User: The target is a DUF4369 domain-containing protein from Flammeovirgaceae, and the binder is an 80-residue minibinder.

Target: MKKFLLLFSLLIPLLGFSQEIQEDEITKTELLLELNSKLYYFHRVNGVISCSNDGKMVLNGVVIDLLNSEIGYQTSEDGQDHFIYFMTTDNSESYTFTHEGEVLFKTNNVLHPIKNQEQAVELVILFNFLKGFYTVN

Starting design: MSIFVEILERMSDEQLKRFAETLIEILKKVADQNPSFKEFLEFFEFFYEDDDLDMLASIIIQLLSTLRTFNSEFRRRARR

The predicted pose of the binder on its target:
Amino acid sequence: MKKFLLLFSLLIPLLGFSQEIQEDEITKTELLLELNSKLYYFHRVNGVISCSNDGKMVLNGVVIDLLNSEIGYQTSEDGQDHFIYFMTTDNSESYTFTHEGEVLFKTNNVLHPIKNQEQAVELVILFNFLKGFYTVN
Amino acid sequence: MSIFVEILERMSDEQLKRFAETLIEILKKVADQNPSFKEFLEFFEFFYEDDDLDMLASIIIQLLSTLRTFNSEFRRRARR
Repeated sequence: MKKFLLLFSLLIPLLGFSQEIQEDEITKTELLLELNSKLYYFHRVNGVISCSNDGKMVLNGVVIDLLNSEIGYQTSEDGQDHFIYFMTTDNSESYTFTHEGEVLFKTNNVLHPIKNQEQAVELVILFNFLKGFYTVN
Repeated sequence: MSIFVEILERMSDEQLKRFAETLIEILKKVADQNPSFKEFLEFFEFFYEDDDLDMLASIIIQLLSTLRTFNSEFRRRARR
């Protein structure tokens, strides 16, 4: 009897946290699915994105710390090529590419070509939404 | 579009203002090349200065809706 009441009283607060956490995780999961779908259509490269709970995103094998990232839009000098970029806000070379347990390179920026300006701006917006899940108020 | 509404509704006022600042900076880079983005930039700047968070959220949704309409038309043309 007392163990059941203890378990029930523990469940009430956990249900509150679980509901809030579950809703955020569902919304984030749906956003990641949208990003993965759009990357496949936009530049046809391995764009499978995963993102850890601490904001480390894997994009094309590169680990990107979203909290240490500026996410933006860039063109080539002639304006014909369109890119989204990730750039460390502290200029650290903290983006890492690892293959078979070995770090092959580190960098402070990642550029991804996108077919046109509108698709690139949409992706930048979506990536900034994703970053927002990890940003402290 | 409901996912984006949910994301924006969960933002604090400060998160939404910071997000709008980010979009203003992005739009500044593209406004000279695209009149539609220039119009969105002018609306963002006006309502950001006016501290109208409901309008900022609405403009973000309208920008995304506009971009997604373009992408839908592109996919139909690619199938032809």

How does this design sit?

Advisor: Binder helix 1 lies against target Thr27, Leu31, Phe129 and Phe133. Helices 2 and 4 meet over target Ile125, while helices 3 and 4 reach the acidic stretch around target Glu118 and Glu122. All structures and outcomes here are computed, not measured. Each round edits the parent, the best design so far.

User: What do F19A, I26W and R68E do?

Advisor: Binder Phe19 rests on target Asn128 and Phe129, Ile26 touches target Val124, and Arg68 forms a salt bridge with target Glu34. The combination is predicted to be damaging, so the parent stays. No reliable pose emerges, leaving the cause open among a cavity, added bulk and a reversed charge.

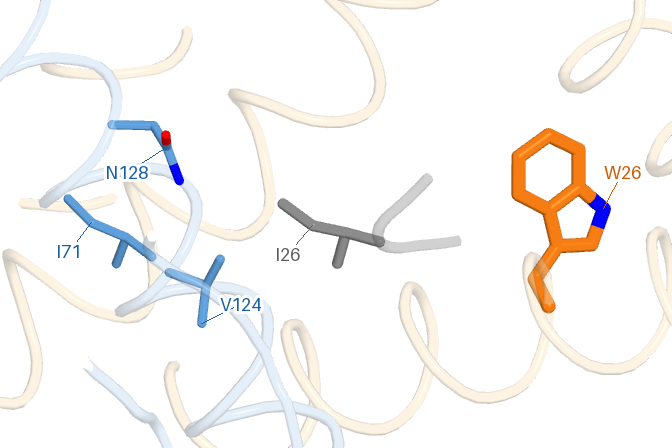
I26W overlaid on the parent's pose near target Ile71, Val124 and Asn128, with the old side chain gray, the new orange and target residues blue. The close-ups each come from a single predicted structure, whose polar contacts are dashed; the text goes by what most predictions agree on, which may be fewer bonds.

User: What about E6R, I7L and L67V?

Advisor: Binder Glu6 grazes target Thr27, Ile7 contacts target Thr27, Phe129 and Phe133, and Leu67 meets target Glu118 and Glu122. This round is predicted to be advantageous and becomes the parent. Arg6 hydrogen-bonds to target Thr27 and pairs with Glu30, Leu7 adds target Leu31, and Val67 keeps target Glu122. Complementary charge and fuller packing may both help, though no edit is isolated.

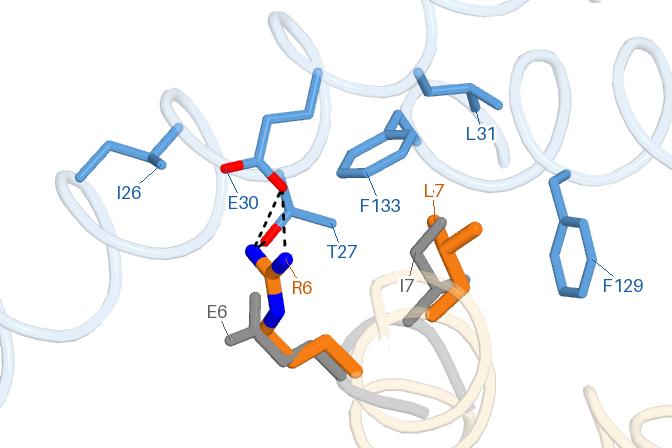
I7L and E6R beside target Thr27, Glu30, Leu31, Phe129 and Phe133.

User: And S12T with N71I?

Advisor: Binder Ser12 brushes target Asn137, while Asn71 touches target Phe42 and Gln119 and hydrogen-bonds to Glu122. The pair is predicted to be severely damaging and is dropped. The binder cannot be placed confidently, perhaps because isoleucine cannot supply that hydrogen bond.

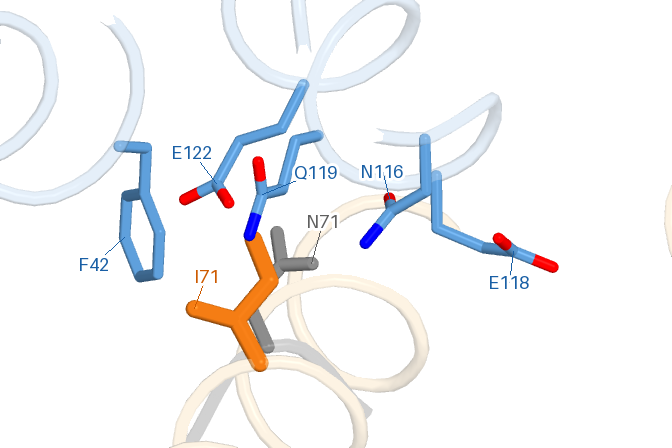
N71I overlaid on the parent's pose near target Phe42, Gln119 and Glu122.

User: How does F19L fare?

Advisor: Binder Phe19 lies against target Asn128 and Phe129. Leucine is predicted to be advantageous and is kept. It retains only target Asn128, but binder Phe4 regains target Phe129 and binder Gln15 hydrogen-bonds to target Thr135, although hydrogen bonds elsewhere disappear. A smaller hydrophobic side chain may let neighbouring residues settle better.

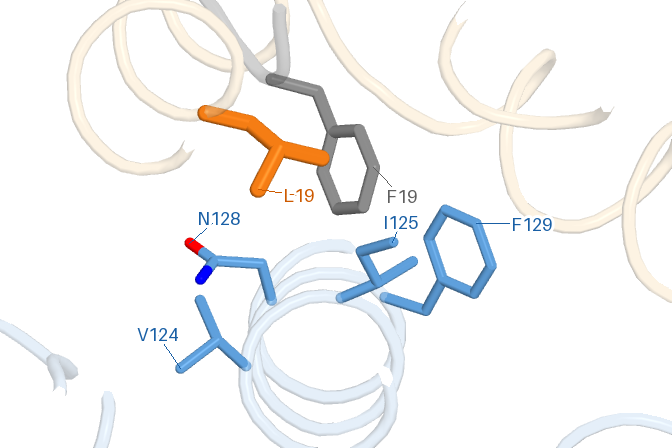
F19L beside target Val124, Ile125, Asn128 and Phe129.

User: What follows from L7Q, L8K and V67K?

Advisor: Binder Leu7 and Leu8 cover the patch around target Phe129, and Val67 touches target Glu118, Val121 and Glu122. These edits are predicted to be highly damaging, and the parent stands. No dependable pose results, plausibly because burying polar or charged groups costs them their contact with water.

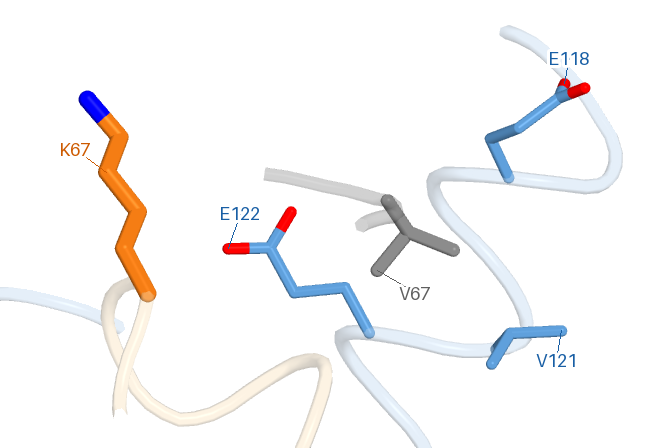
V67K overlaid on the parent's pose near target Glu118, Val121 and Glu122.

User: What about S12T with F47A?

Advisor: Neither binder Ser12 nor Phe47 touches the target consistently. The pair is predicted to be advantageous, and both carry forward. Thr12 only skims target Thr135 and Asn137, and Ala47 makes no lasting contact, so contacts do not explain the gain. Threonine's acceptance here does point to N71I as the earlier problem.

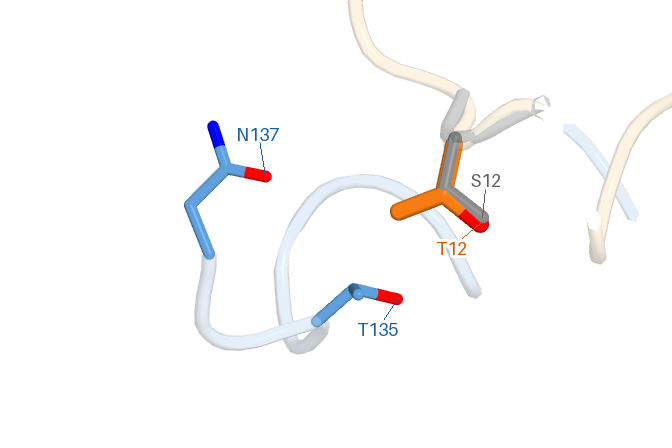
S12T beside target Thr135 and Asn137.

User: And F37N, R68Y and F74T?

Advisor: Binder Phe37 rests on target Gln117 and Glu118, Arg68 bridges to target Glu34 and Glu122, and Phe74 lies against target Lys115. The set is predicted to be strongly damaging and is discarded. Asn37 disengages, Tyr68 leans on target Lys38, and Thr74 hardly reaches target Lys115. Lost salt bridges and aromatic packing probably both matter.

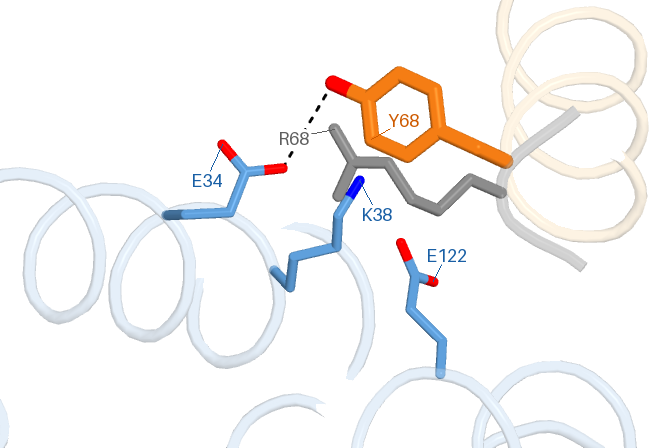
R68Y beside target Glu34, Lys38 and Glu122.

User: How about F4Y, R68E and N71I?

Advisor: Binder Phe4 contacts target Leu126 and Phe129, while Arg68 and Asn71 both engage target Glu122. Together the edits are predicted to be severely damaging, so none is kept. Tyr4 makes only glancing contacts, Ile71 loses its hold, and Glu68 faces the like charge of target Glu122. That carboxylate seems left without suitable partners.

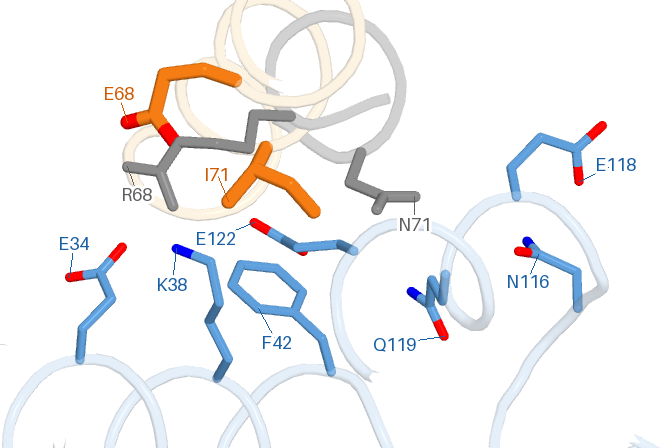
N71I and R68E near target Glu34, Lys38, Glu118, Gln119 and Glu122.

User: What does R68E do alone?

Advisor: Binder Arg68 pairs with target Glu34 and Glu122, despite nearby target Lys38. Reversing its charge is predicted to be damaging, and arginine stays. Glu68 sits close to both glutamates, suggesting that repulsion replaces attraction.

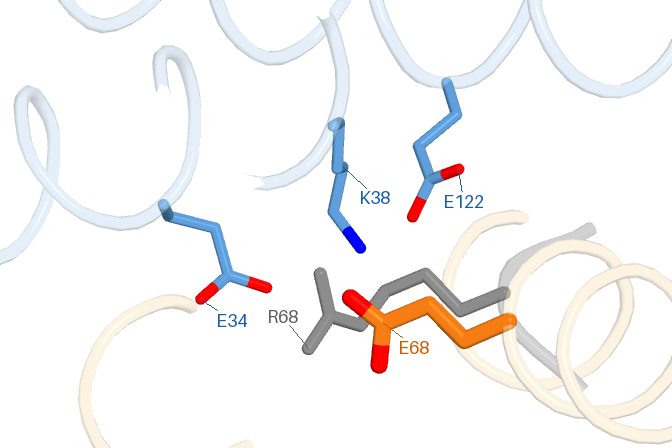
R68E beside target Glu34, Lys38 and Glu122.

User: And R10V?

Advisor: Binder Arg10 forms a salt bridge with target Asp24 and lies against target Phe133. Valine is predicted to be highly damaging and is rejected. It holds neither contact. Arginine probably does two jobs, packing with its long stem and pairing with its charged tip, and valine lacks both reach and charge.

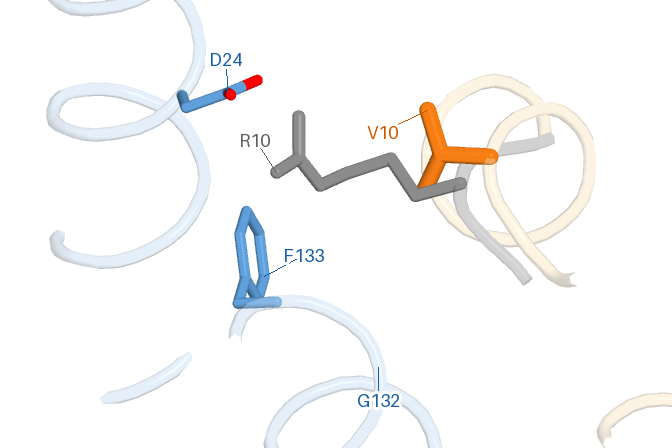
R10V beside target Asp24, Gly132 and Phe133.

User: What happens with F4Y, A20V and Q33S?

Advisor: Binder Phe4 touches target Leu126 and Phe129, Ala20 has no stable contact, and Gln33 grazes target Gln117. The round is predicted to be tolerated, about level with the parent, which stays. Tyr4 keeps target Phe129 and hydrogen-bonds to Glu34, while contacts at the other two positions are unchanged. An added hydrogen bond need not bring a net gain.

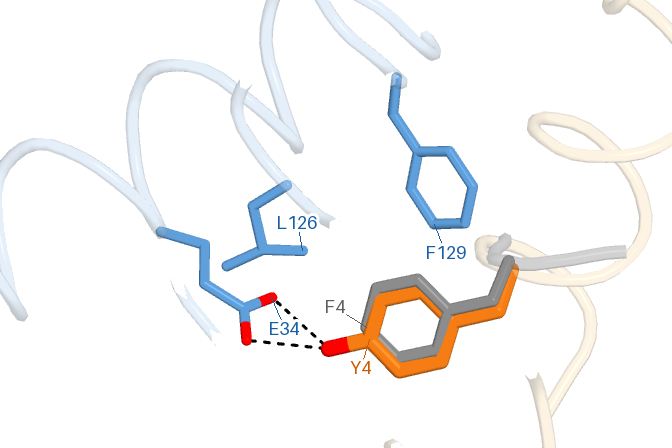
F4Y beside target Glu34, Leu126 and Phe129.

User: What about F4N, L19N and R68A?

Advisor: Binder Phe4 covers target Leu126 and Phe129, Leu19 meets target Asn128, and Arg68 pairs with target Glu34 and Glu122. This trio is predicted to be very damaging and is set aside. Its placement is uncertain, likely because hydrophobic surface and charge pairing go together.

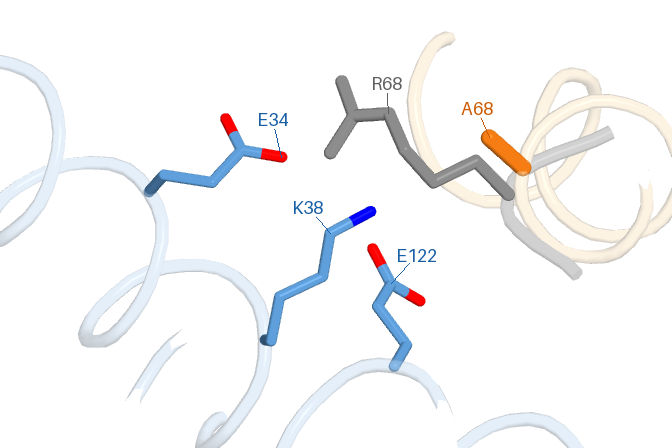
R68A overlaid on the parent's pose near target Glu34, Lys38 and Glu122.

User: And F37I, I60V and L64A?

Advisor: Binder Phe37 contacts target Gln117 and Glu118. Binder Ile60 and Leu64 share target Ile125, with Leu64 also reaching target Glu122 and Phe129. Shrinking all three is predicted to be severely damaging, so the parent remains. The pose shifts, Ile37 and Val60 disengage, and Ala64 keeps only target Ile125. Size appears to matter as well as hydrophobicity.

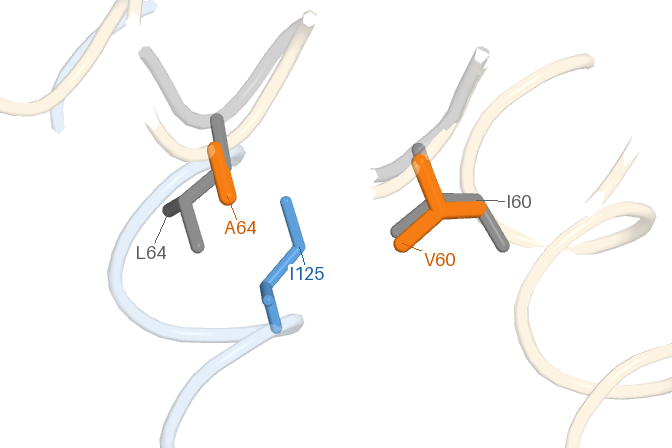
L64A and I60V near target Ile125, with the parent overlaid on the new pose.

User: How do N34S, F37S and R68L fare?

Advisor: Binder Asn34 hydrogen-bonds to target Glu118, which Phe37 also touches, and Arg68 bridges to target Glu34 and Glu122. The edits are predicted to be strongly damaging and are dropped. No trustworthy pose appears, possibly because several target glutamates lose partners at once.

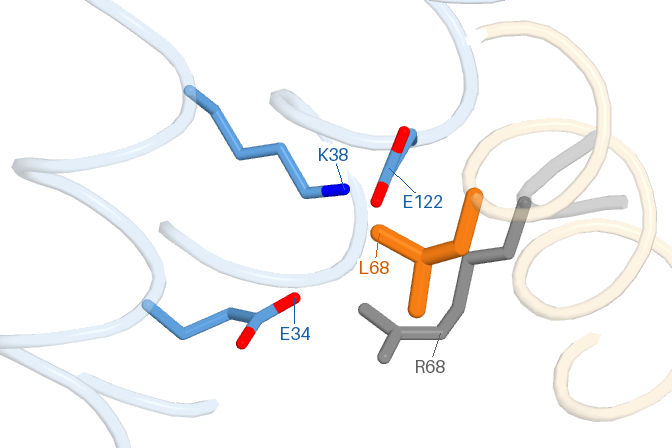
R68L overlaid on the parent's pose near target Glu34, Lys38 and Glu122.

User: What of F4P, R10Y and I60E?

Advisor: Binder Phe4 meets target Leu126 and Phe129, Arg10 engages target Asp24 and Phe133, and Ile60 touches target Ile125. This round is predicted to be highly damaging, leaving the parent unchanged. The pose is unresolved. Proline could disturb the helix, tyrosine cannot form the salt bridge, and glutamate suits a hydrophobic contact poorly.

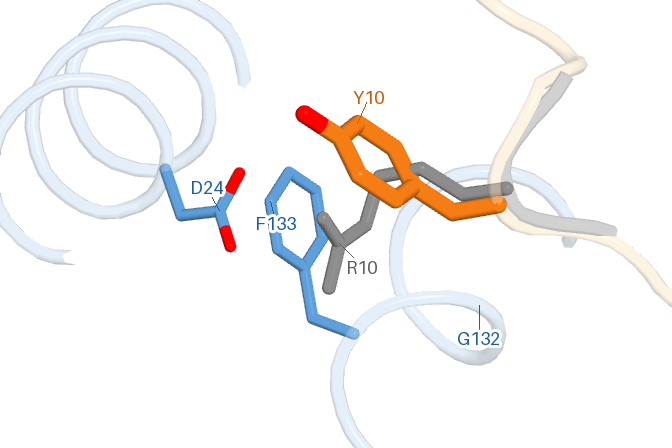
R10Y overlaid on the parent's pose near target Asp24, Gly132 and Phe133.

User: And I3L, K29L and R75D?

Advisor: Binder Ile3 touches target Thr27 and Glu30, Lys29 hydrogen-bonds to the backbone of target Tyr73, and Arg75 has no regular partner. The combination is predicted to be advantageous and becomes the parent. Leu3 keeps target Glu30, Leu29 brushes target Tyr73, and Asp75 meets target Tyr41 and pairs with Lys115. Binder Asn71 also gains a hydrogen bond to target Asn116. The new salt bridge may contribute, but the edits are not tested separately.

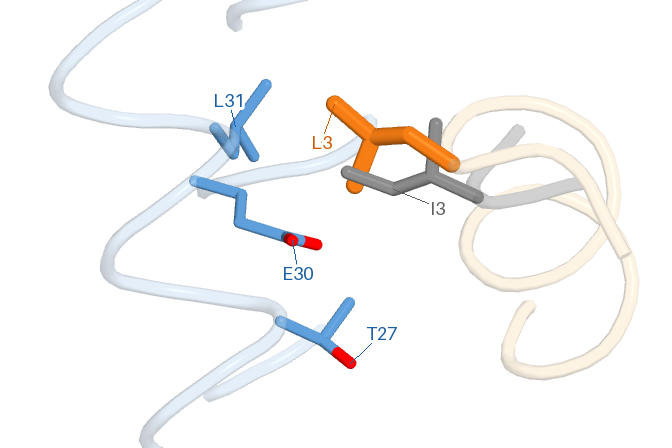
I3L beside target Thr27, Glu30 and Leu31.

User: What do M1S, L23T and R68E do?

Advisor: Binder Met1 has no persistent contact, Leu23 rests on target Ile125, and Arg68 pairs with target Glu34 and Glu122. The set is predicted to be very damaging and is not kept. Ser1 stays free, Thr23 scarcely reaches target Ile125, and Glu68 pairs with target Lys38 but faces both glutamates. Thinner packing probably compounds the repulsion.

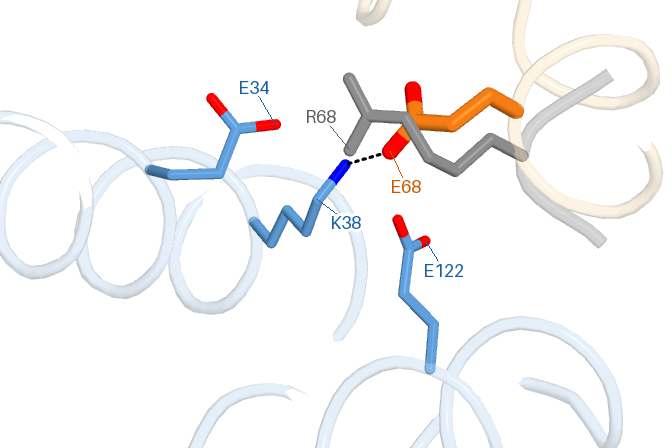
R68E near target Glu34, Lys38 and Glu122.

User: How about L23I, L64E and F70N?

Advisor: Binder Leu23 and Leu64 share target Ile125, Leu64 also touches target Glu122, and Phe70 lies on target Glu118. These edits are predicted to be severely damaging, and the parent holds. Ile23 keeps its contact while Glu64 and Asn70 lose theirs, making those two the likelier causes.

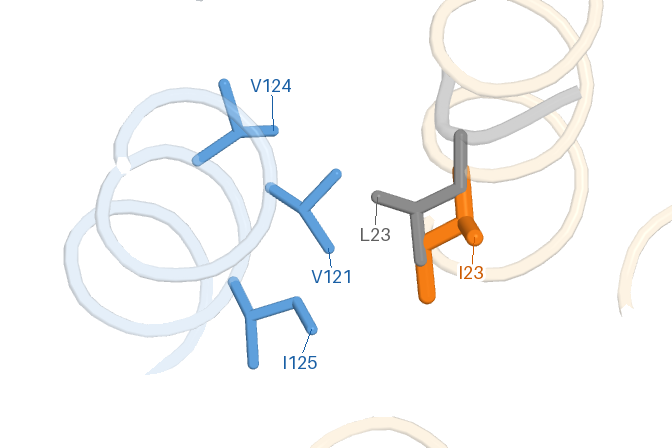
L23I beside target Val121, Val124 and Ile125.

User: And L23R?

Advisor: Binder Leu23 sits against target Ile125. Arginine is predicted to be strongly damaging, so leucine stays. No convincing pose forms, probably because this hydrophobic spot cannot accommodate a long, charged side chain.

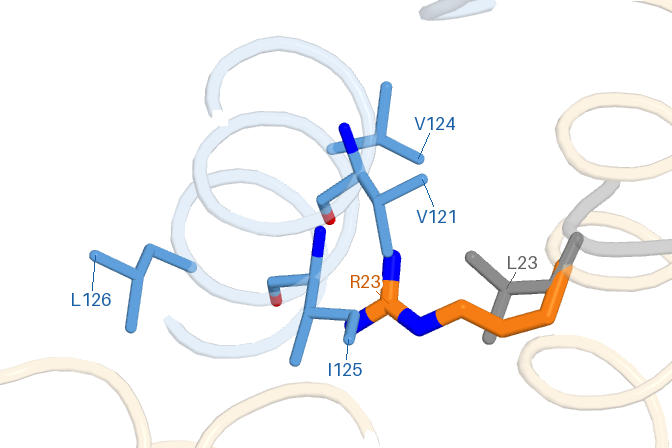
L23R overlaid on the parent's pose near target Val121, Val124, Ile125 and Leu126.

User: Which design is best overall, and what does this target want?

Advisor: The best carries I3L, E6R, I7L, S12T, F19L, K29L, F47A, L67V and R75D. Together they are predicted to be highly advantageous over the start, with a confidently modelled interface.

Final design: MSLFVRLLERMTDEQLKRLAETLIEILKLVADQNPSFKEFLEFFEFAYEDDDLDMLASIIIQLLSTVRTFNSEFDRRARR

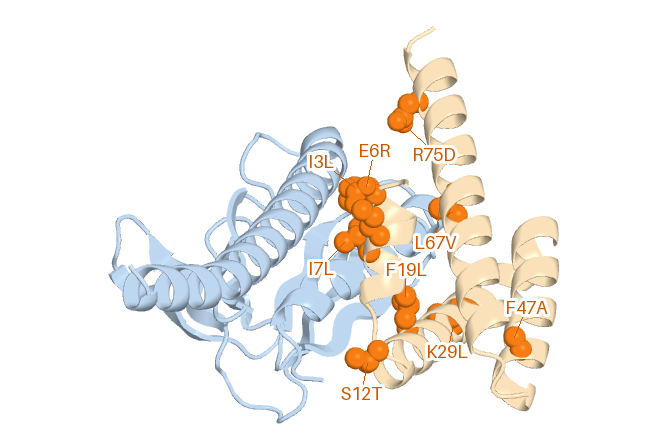
The final complex, with the target pale blue, the binder pale orange and side chains that differ from the start as orange spheres.

The predictions favor a hydrophobic centre with matched charges around it. Binder Leu7 and Leu8 cover the patch at target Phe129, while Leu23, Ile60 and Leu64 surround target Ile125. Binder position 19 prefers leucine to phenylalanine, and position 4 appears to accept phenylalanine or tyrosine.

Around that centre, they favor arginine at binder position 10 for target Asp24 and Phe133, and at 68 for target Glu34 and Glu122, each supported by a single edit. Grouped edits give less direct support for binder Arg6 near target Glu30 and Asp75 near target Lys115. The same goes for binder Phe37 and Phe70 and the hydrogen-bonding Asn34 and Asn71, all around target Glu118.

The predictions argue against putting charge into the hydrophobic centre, shrinking several packing residues together, replacing binder Arg10 with a short neutral side chain, or placing an acid at binder position 68.